# Fitting a nanobody to ribosomal protein bL9

How can a binder cover exposed hydrophobic side chains while satisfying the charged and polar groups among them? A site on large ribosomal subunit protein bL9 from Phycisphaerae poses this problem, with a mixed surface built mostly of strands and loops.

Target sequence, possibly a single domain: MPRIKLLLKESVKHVGKVGDVVEVSAGYARNYLIPHDLAVEPTPANIKKIEARRQEIERQEREKRAQQEALIKQLVGVEVTLERKTNEQGHLYGAVSATDIAKALQAQGFAIEPDEIILPGRLDHVDTYLAQVRFAEDLSAEVKVWVAPDAESKAAMEAARKAREQQPPPSQG

Starting nanobody: QLQLVESGGGLVQAGGSMRLSCAASRNLDNNTMGWHRQAPGKQRELVAKIALDVAWLADSVKGRFTISRDNTKNTVYLQMNSLKVEDTAVYYCAAGSSFGGKPYWGQGTQVTVSS

Here is the predicted structure of the unmutated complex.
């Protein structure tokens, strides 16, 4: 039942983060942490070395978040338009995907990946939608997505409308 | 502040016709406009919408209802023909996307279809 103190070289789920000094059972240390090179003796030299690595990791995370925050601000008011083939009621033959939206955003110069886009539902009809670009629960922006009929679909809709308008009105009386 | 005002509701006999109007307090050319209805004890349901000049109608009203827009009057119309008792509901005008945002709602207008 003896517990020993170890310095974590890497974050270990349910145990701690890189740079933490943790108390663990001697068996867990001997059978898992040490053999997998996940922890070392908390000597002054080891503590100093691991703390420098921890600070570098934290610096990189702060820089990444700052870049994401700047990108979120640039996304305010951004809109994308996707033209698709539709039927006469504006139903798409295939729904717009997060990949389609990511490509449209990338074409406007925004480095957004599909897995960073959250859809409000199926985008399978001509409409406007609010999609969310999310990097973290507290770091997101909304992008307006216009799903519009393509030129061929517009032409078919106009032709159908004109045919209905040229029907004779019902006779009076 | 955007305001939507419905009008044109009332009592009508089955088989009759009625036109609902929804006047917007400002230009909504780019917004999706729609009509929803809520019968007693039921959830509000989308009946018709018009987005980017494309009209959509629910299956339950297709062929009987039409939706149109007059941008010079900032008004959306719902023409209801061949009315049935099951069309009895409060009809609400809405502006905005069907997904991802909160639409603006009118106060509603009652349509009652008697047999």
């Amino acid at each position: 039942m003896p517990r020993i103190k170890l310095l974590l070289k890497e974050s270990v789920k349910h145990v701690g983060k890189v740079g933490d000094v943790v108390e663990v059972s001697a068996g867990y240390a001997r059978n898992y942490l040490i053999p997998h090179d996940l922890a070392v003796e908390p000597t002054p030299a080891n503590i100093k070395k691991i703390e420098a690595r921890r600070q570098e990791i934290e610096r990189q995370e702060r820089e990444k978040r700052a870049q994401q925050e700047a990108l979120i601000k640039q996304l305010v008011g951004v809109e994308v338009t996707l033209e698709r083939k539709t039927n006469e009621q504006g139903h798409l033959y295939g729904a717009v995907s997060a990949t389609d939206i990511a490509k449209a955003l990338q074409a406007q110069g925004f480095a957004i990946e599909p897995d960073e886009i959250i859809l409000p539902g199926r985008l399978d009809h001509v409409d406007t939608y609010l999609a969310q670009v999310r990097f973290a629960e507290d770091l997101s922006a909304e992008v307006k997505v216009w799903v519009a009929p393509d030129a061929e679909s517009k032409a078919a809709m106009e032709a159908a409308r004109k045919a209905r308008e040229q029907q004779p009105p019902p006779s009076q009386g | 502040q955007l305001q939507l005002v419905e009008s044109g509701g009332g009592l009508v006999q089955a088989g009759g016709s009625m036109r609902l109007s929804c006047a917007a307090s400002r230009n909504l050319d780019n917004n999706t406009m729609g009509w929803h209805r809520q019968a007693p004890g039921k959830q509000r349901e989308l009946v018709a919408k018009i987005a980017l000049d494309v009209a959509w109608l629910a299956d339950s009203v297709k062929g009987r209802f039409t939706i149109s827009r007059d941008n010079t009057k900032n008004t959306v119309y719902l023409q209801m023909n061949s009315l049935k008792v099951e069309d009895t509901a409060v009809y609400y005008c809405a502006a905005g996307s069907s997904f991802g945002g909160k639409p603006y709602w009118g106060q509603g207008t009652q349509v009652t279809v008697s047999s």

All structures and binding effects here are computed, and however believable, none has been measured. Numbering runs sequentially along each chain and follows no antibody scheme. Each mutant is made from and compared with the current lead, initially the starting nanobody.

## The flanks of the interface

Binder Leu57, in CDR2, hydrogen-bonds through its backbone to target Gln89. What does Leu57Arg do?

Prediction: The modelled interaction gets far weaker, and the mutant has no reliable placement on the target. Arginine has the same backbone groups, so that hydrogen bond alone does not explain the loss.

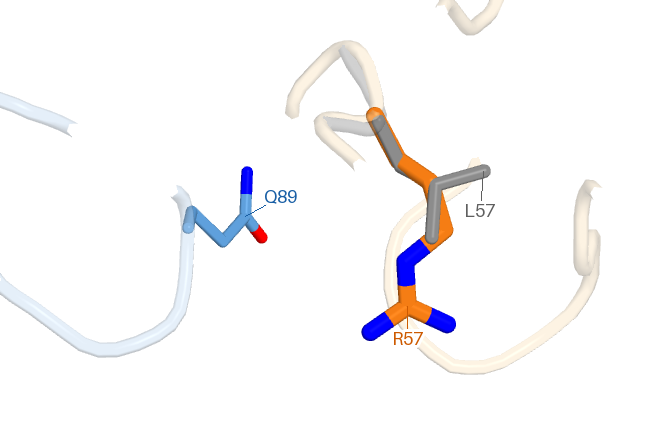
Leu57Arg overlaid on the earlier pose near target Gln89, with the old side chain gray, the new one orange and the target blue. These views use one predicted model apiece and draw its polar contacts as dashes; the discussion ignores those that don't recur across predictions.

Binder Asn31, in CDR1, makes no steady contact with the target. What follows from Asn31Phe?

Prediction: Predicted affinity is essentially unchanged, and asparagine stays. The ring finds no consistent partner either, which probably leaves its hydrophobic surface unused.

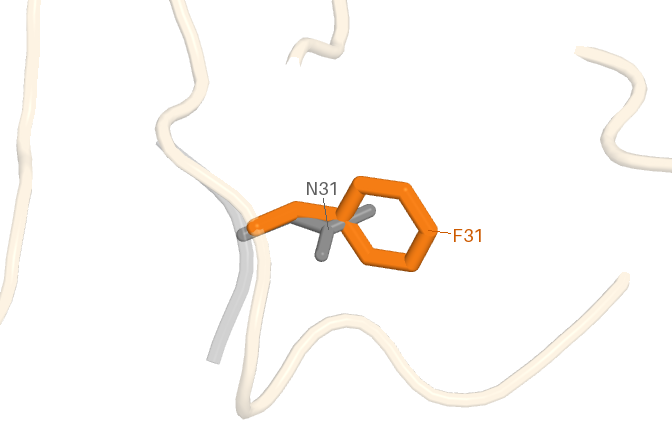
Asn31Phe, with no target residue near enough to draw.

## CDR2 facing target Val126

Binder Leu52 rests against target Val126, Trp146 and Ala148. How does Leu52Phe compare?

Prediction: Predicted affinity is higher, and this mutant becomes the current lead. Phe52 keeps those partners and adds target Val147 and Pro149, suggesting that a broad ring covers this hydrophobic patch more fully. Elsewhere, binder Asn31 meets target Trp146 and binder Thr32 gains hydrogen bonds to target Thr128, while binder Trp56 leaves target Gln89.

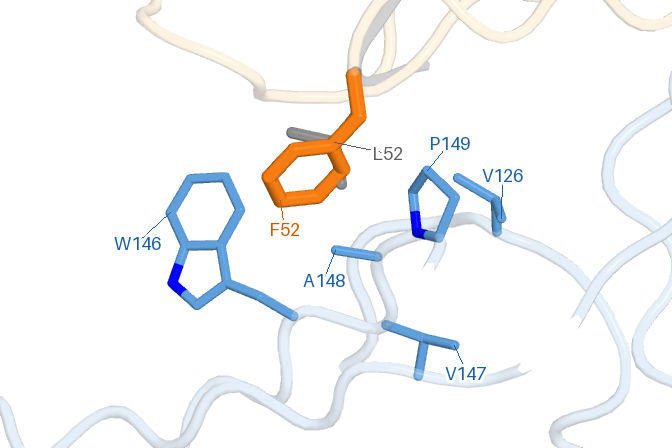
Leu52Phe with target Val126, Trp146, Val147, Ala148 and Pro149.

Next door, binder Ala51 touches target Val126. What is the effect of Ala51Ile?

Prediction: Predicted affinity is far lower. No dependable pose emerges, perhaps because a space that suits a methyl group cannot hold a branched side chain.

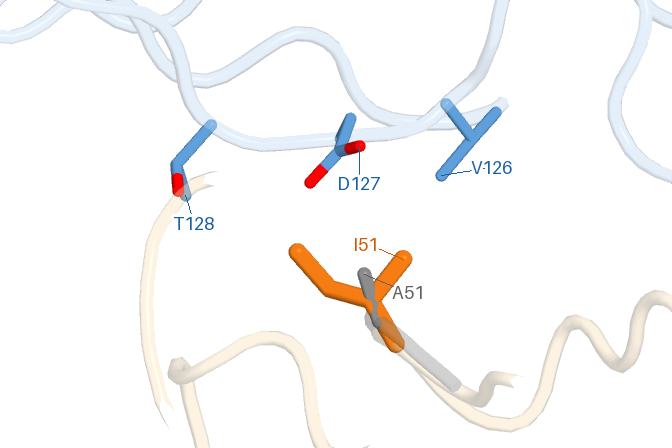
Ala51Ile with target Val126, Asp127 and Thr128.

## Along the target's strands

Binder Gly100, in CDR3, only grazes target Pro120 and Leu130. How does Gly100Leu fare?

Prediction: The modelled interaction holds about level, so glycine stays. Leucine lies against target Thr128, Tyr129 and Leu130, and binder Ser97 gains a hydrogen bond to target Asp127. However, binder Thr32 loses its packing against Asp127 and its hydrogen bonds to Thr128, so gains and losses may cancel.

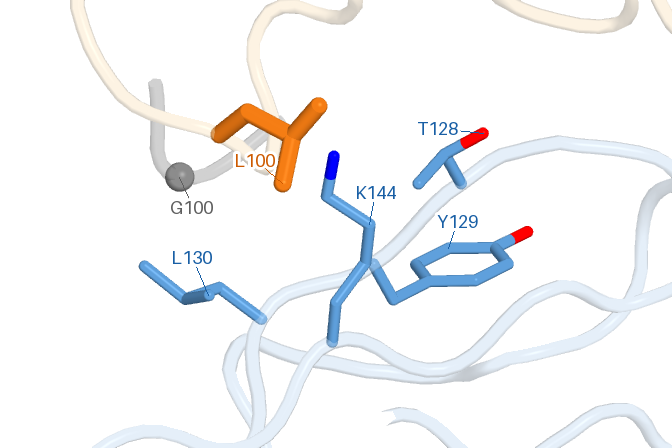
Gly100Leu with target Thr128, Tyr129, Leu130 and Lys144, the old binder overlaid on the new pose.

Binder Lys49, in CDR2, forms a salt bridge with target Asp127. What happens with Lys49Tyr?

Prediction: The modelled interaction gets much weaker, with no trustworthy arrangement of the complex. Tyrosine is neutral and bulky, so it probably leaves the aspartate covered but without a countercharge.

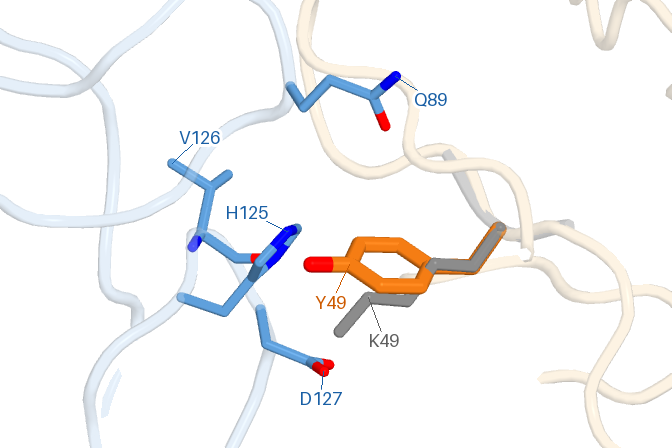
Lys49Tyr overlaid on the earlier pose, with target Gln89, His125, Val126 and Asp127.

Binder Asn30, in CDR1, lies against target Trp146. What does Asn30Leu do?

Prediction: Predicted affinity is much lower, and the binder cannot be placed with confidence. Leucine might seem a natural partner for tryptophan, and the contacts do not explain the result. One possibility is that asparagine helps shape CDR1.

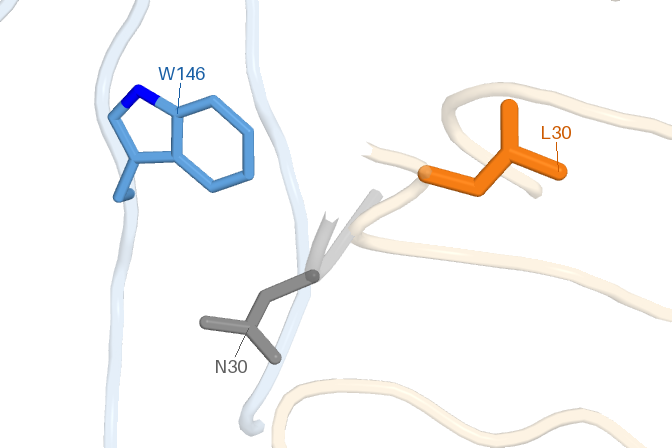
Asn30Leu overlaid on the earlier pose beside target Trp146.

Binder Ser97, in CDR3, hydrogen-bonds to the backbone of target Thr128. How does Ser97Arg compare?

Prediction: The modelled interaction gets weaker, and serine stays. Arginine contacts target Thr128, Tyr129 and Leu130, and binder Trp56 regains target Gln89. Yet the serine's hydrogen bond is gone and a positive charge now sits near target Lys144, costs that likely outweigh the added packing.

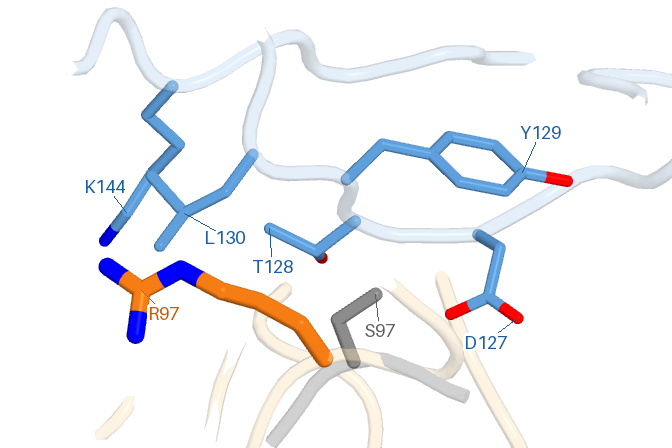
Ser97Arg with target Asp127, Thr128, Tyr129, Leu130 and Lys144.

## The patch beneath CDR2

Binder Ala51 still sets its methyl group against target Val126. What follows from Ala51Tyr?

Prediction: Predicted affinity is far lower, and no convincing pose results. Since both a branched aliphatic and an aromatic replacement fare badly, lack of room is the simplest inference.

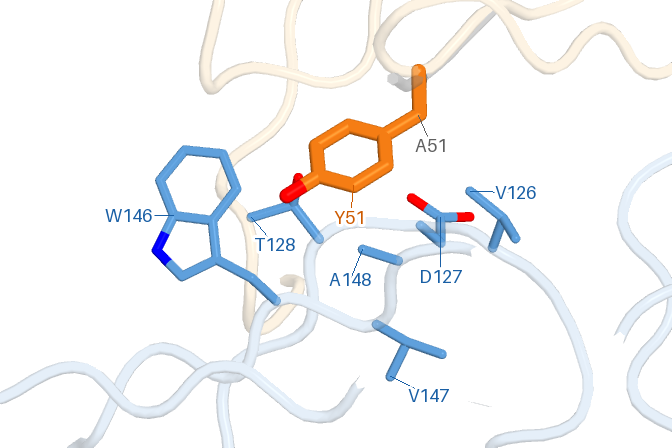
Ala51Tyr overlaid on the earlier pose, with target residues including Val126, Asp127 and Trp146.

Binder Phe52 covers target Val126 and the run from Trp146 to Pro149. What is the effect of Phe52Asp?

Prediction: The modelled interaction gets far weaker, leaving the binder's position uncertain. Aspartate offers little of the nonpolar surface that leucine and phenylalanine supply, and stripping water from its charge is probably costly against this patch. Phe52 stays.

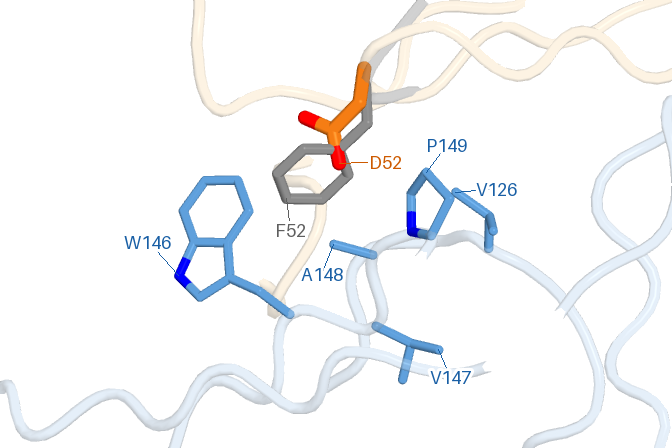
Phe52Asp overlaid on the earlier pose, with target Val126 and Trp146 through Pro149.

## CDR3 and CDR1 around target Thr128 and Tyr129

Binder Phe99, in CDR3, leans on target Pro120 and Tyr129. How does Phe99Leu fare?

Prediction: The modelled interaction gets stronger, and Leu99 joins Phe52 in the current lead. Leucine keeps both partners and also reaches target Gly121. Binder Ser97 shifts its hydrogen bond from the target's Thr128 backbone to Asp127, while binder Ser98 loses its own to Asp127. A smaller aliphatic group may settle here more easily than a rigid ring.

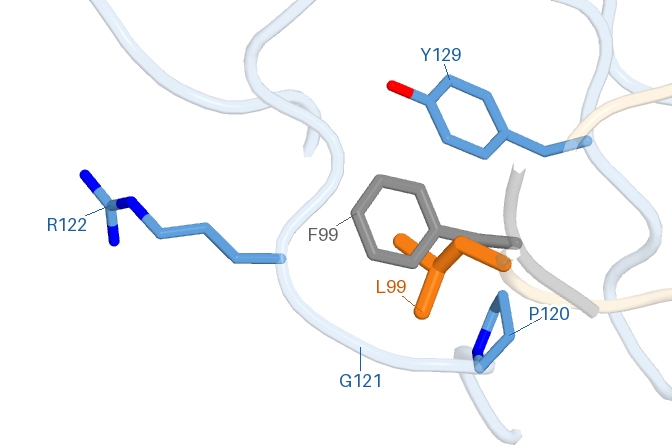
Phe99Leu with target Pro120, Gly121, Arg122 and Tyr129.

Binder Asn31 now hydrogen-bonds to target Lys144 and touches target Trp146. What does Asn31Asp do?

Prediction: Predicted affinity is higher, and the edit is carried forward. Asp31 forms a salt bridge with Lys144, keeps Trp146, and both touches and hydrogen-bonds to target Thr128. Binder Thr32 loses the hydrogen bond from its backbone to Thr128, and binder Lys49 loses contact with target His125. The likely benefit is charge pairing, which neither asparagine nor phenylalanine offers.

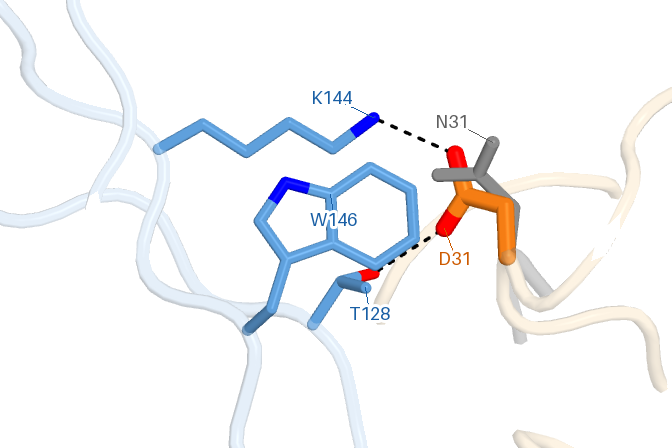
Asn31Asp with target Thr128, Lys144 and Trp146.

Binder Thr32 sits against target Asp127 and hydrogen-bonds to both it and target Thr128. What happens with Thr32Glu?

Prediction: Predicted affinity is much lower, with no credible pose. Glutamate probably disrupts the hydroxyl's short-range hydrogen bonds while pushing a negative charge toward Asp127. Threonine stays.

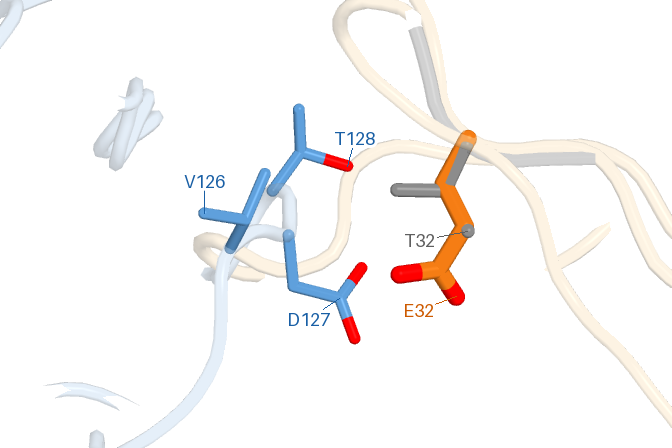
Thr32Glu overlaid on the earlier pose, with target Val126, Asp127 and Thr128.

## The target loops bearing Gln89 and Pro120

Binder Ala55, in CDR2, just brushes target Glu88 and Gln89. How does Ala55Tyr compare?

Prediction: The modelled interaction gets weaker, so alanine remains. Tyrosine only skims Gln89, while binder Ser97 gains contact with target Tyr129 and binder Ser98 a hydrogen bond to target Asp127. These contacts give no clear reason for the decline.

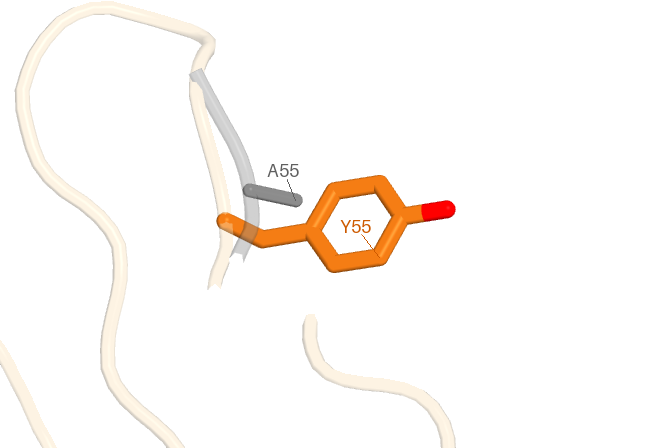
Ala55Tyr, with no target residue near enough to draw.

Binder Leu99 contacts target Pro120, Gly121 and Tyr129. What follows from Leu99Ile?

Prediction: Predicted affinity is about the same, and leucine is kept. Isoleucine holds Pro120 and Tyr129 without Gly121, which suggests that the glycine contact contributes little.

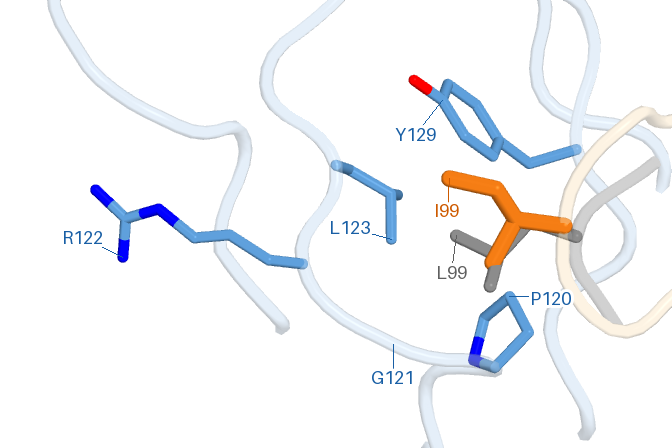
Leu99Ile with target Pro120 through Leu123 and Tyr129.

Binder Trp56, in CDR2, lies against target Gln89. What is the effect of Trp56Phe?

Prediction: The modelled interaction hardly changes, and tryptophan stays. The smaller ring rests on target His125 instead. Binder Ser97 meets target Tyr129, and binder Ser98 hydrogen-bonds to target Asp127 and, backbone to backbone, to target Thr128. The new contacts may simply make up for the old one.

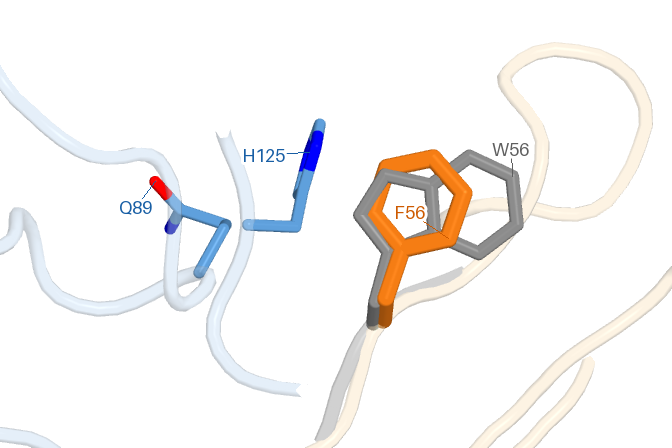
Trp56Phe with target Gln89 and His125.

With binder Leu99 still against target Pro120, Gly121 and Tyr129, how does Leu99Val fare?

Prediction: There is little difference in predicted affinity, and the current lead stands. Valine retains only Tyr129. Since leucine, isoleucine and valine perform alike, a modest aliphatic group against that tyrosine seems sufficient.

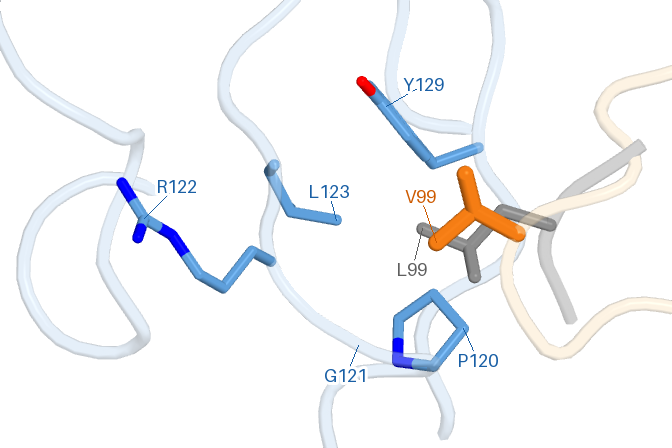
Leu99Val with target Pro120 through Leu123 and Tyr129.

## The whole interface

The best design in the series combines Asn31Asp, Leu52Phe and Phe99Leu. Its predicted affinity is far higher than the starting nanobody's, and its interface is modelled with confidence.

Final sequence: QLQLVESGGGLVQAGGSMRLSCAASRNLDNDTMGWHRQAPGKQRELVAKIAFDVAWLADSVKGRFTISRDNTKNTVYLQMNSLKVEDTAVYYCAAGSSLGGKPYWGQGTQVTVSS

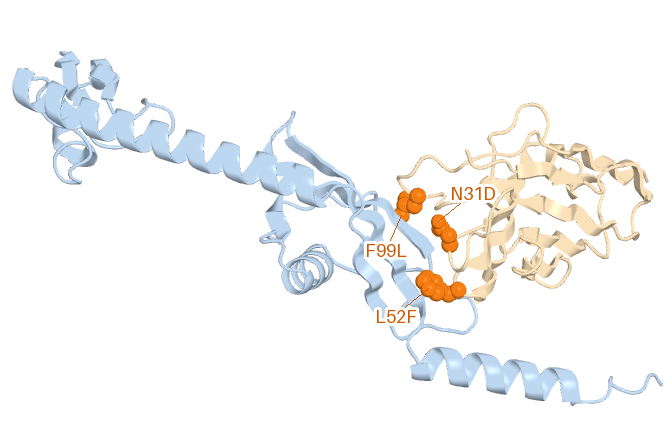
The final complex, with the target pale blue, the binder pale orange and side chains that differ from the start as orange spheres.

The predictions favor hydrophobic side chains matched to their patches. Binder position 52 does best with an aromatic ring over target Val126 and Trp146 through Pro149, whereas position 99 prefers an aliphatic group against target Tyr129. Position 56 accepts either tryptophan or phenylalanine.

They also favor complementary polar groups: binder Lys49 opposite target Asp127, binder Asp31 opposite target Lys144, and small hydroxyl side chains at binder positions 32 and 97 along the target's Asp127–Thr128 strand.

On the binder, the predictions argue against bulk at 51, tyrosine at 49 or 55, negative charge at 32 or 52, arginine at 57 or 97, and leucine at 30. Extra packing, as at 97 and 100, brings no expected gain when it comes at the cost of existing hydrogen bonds.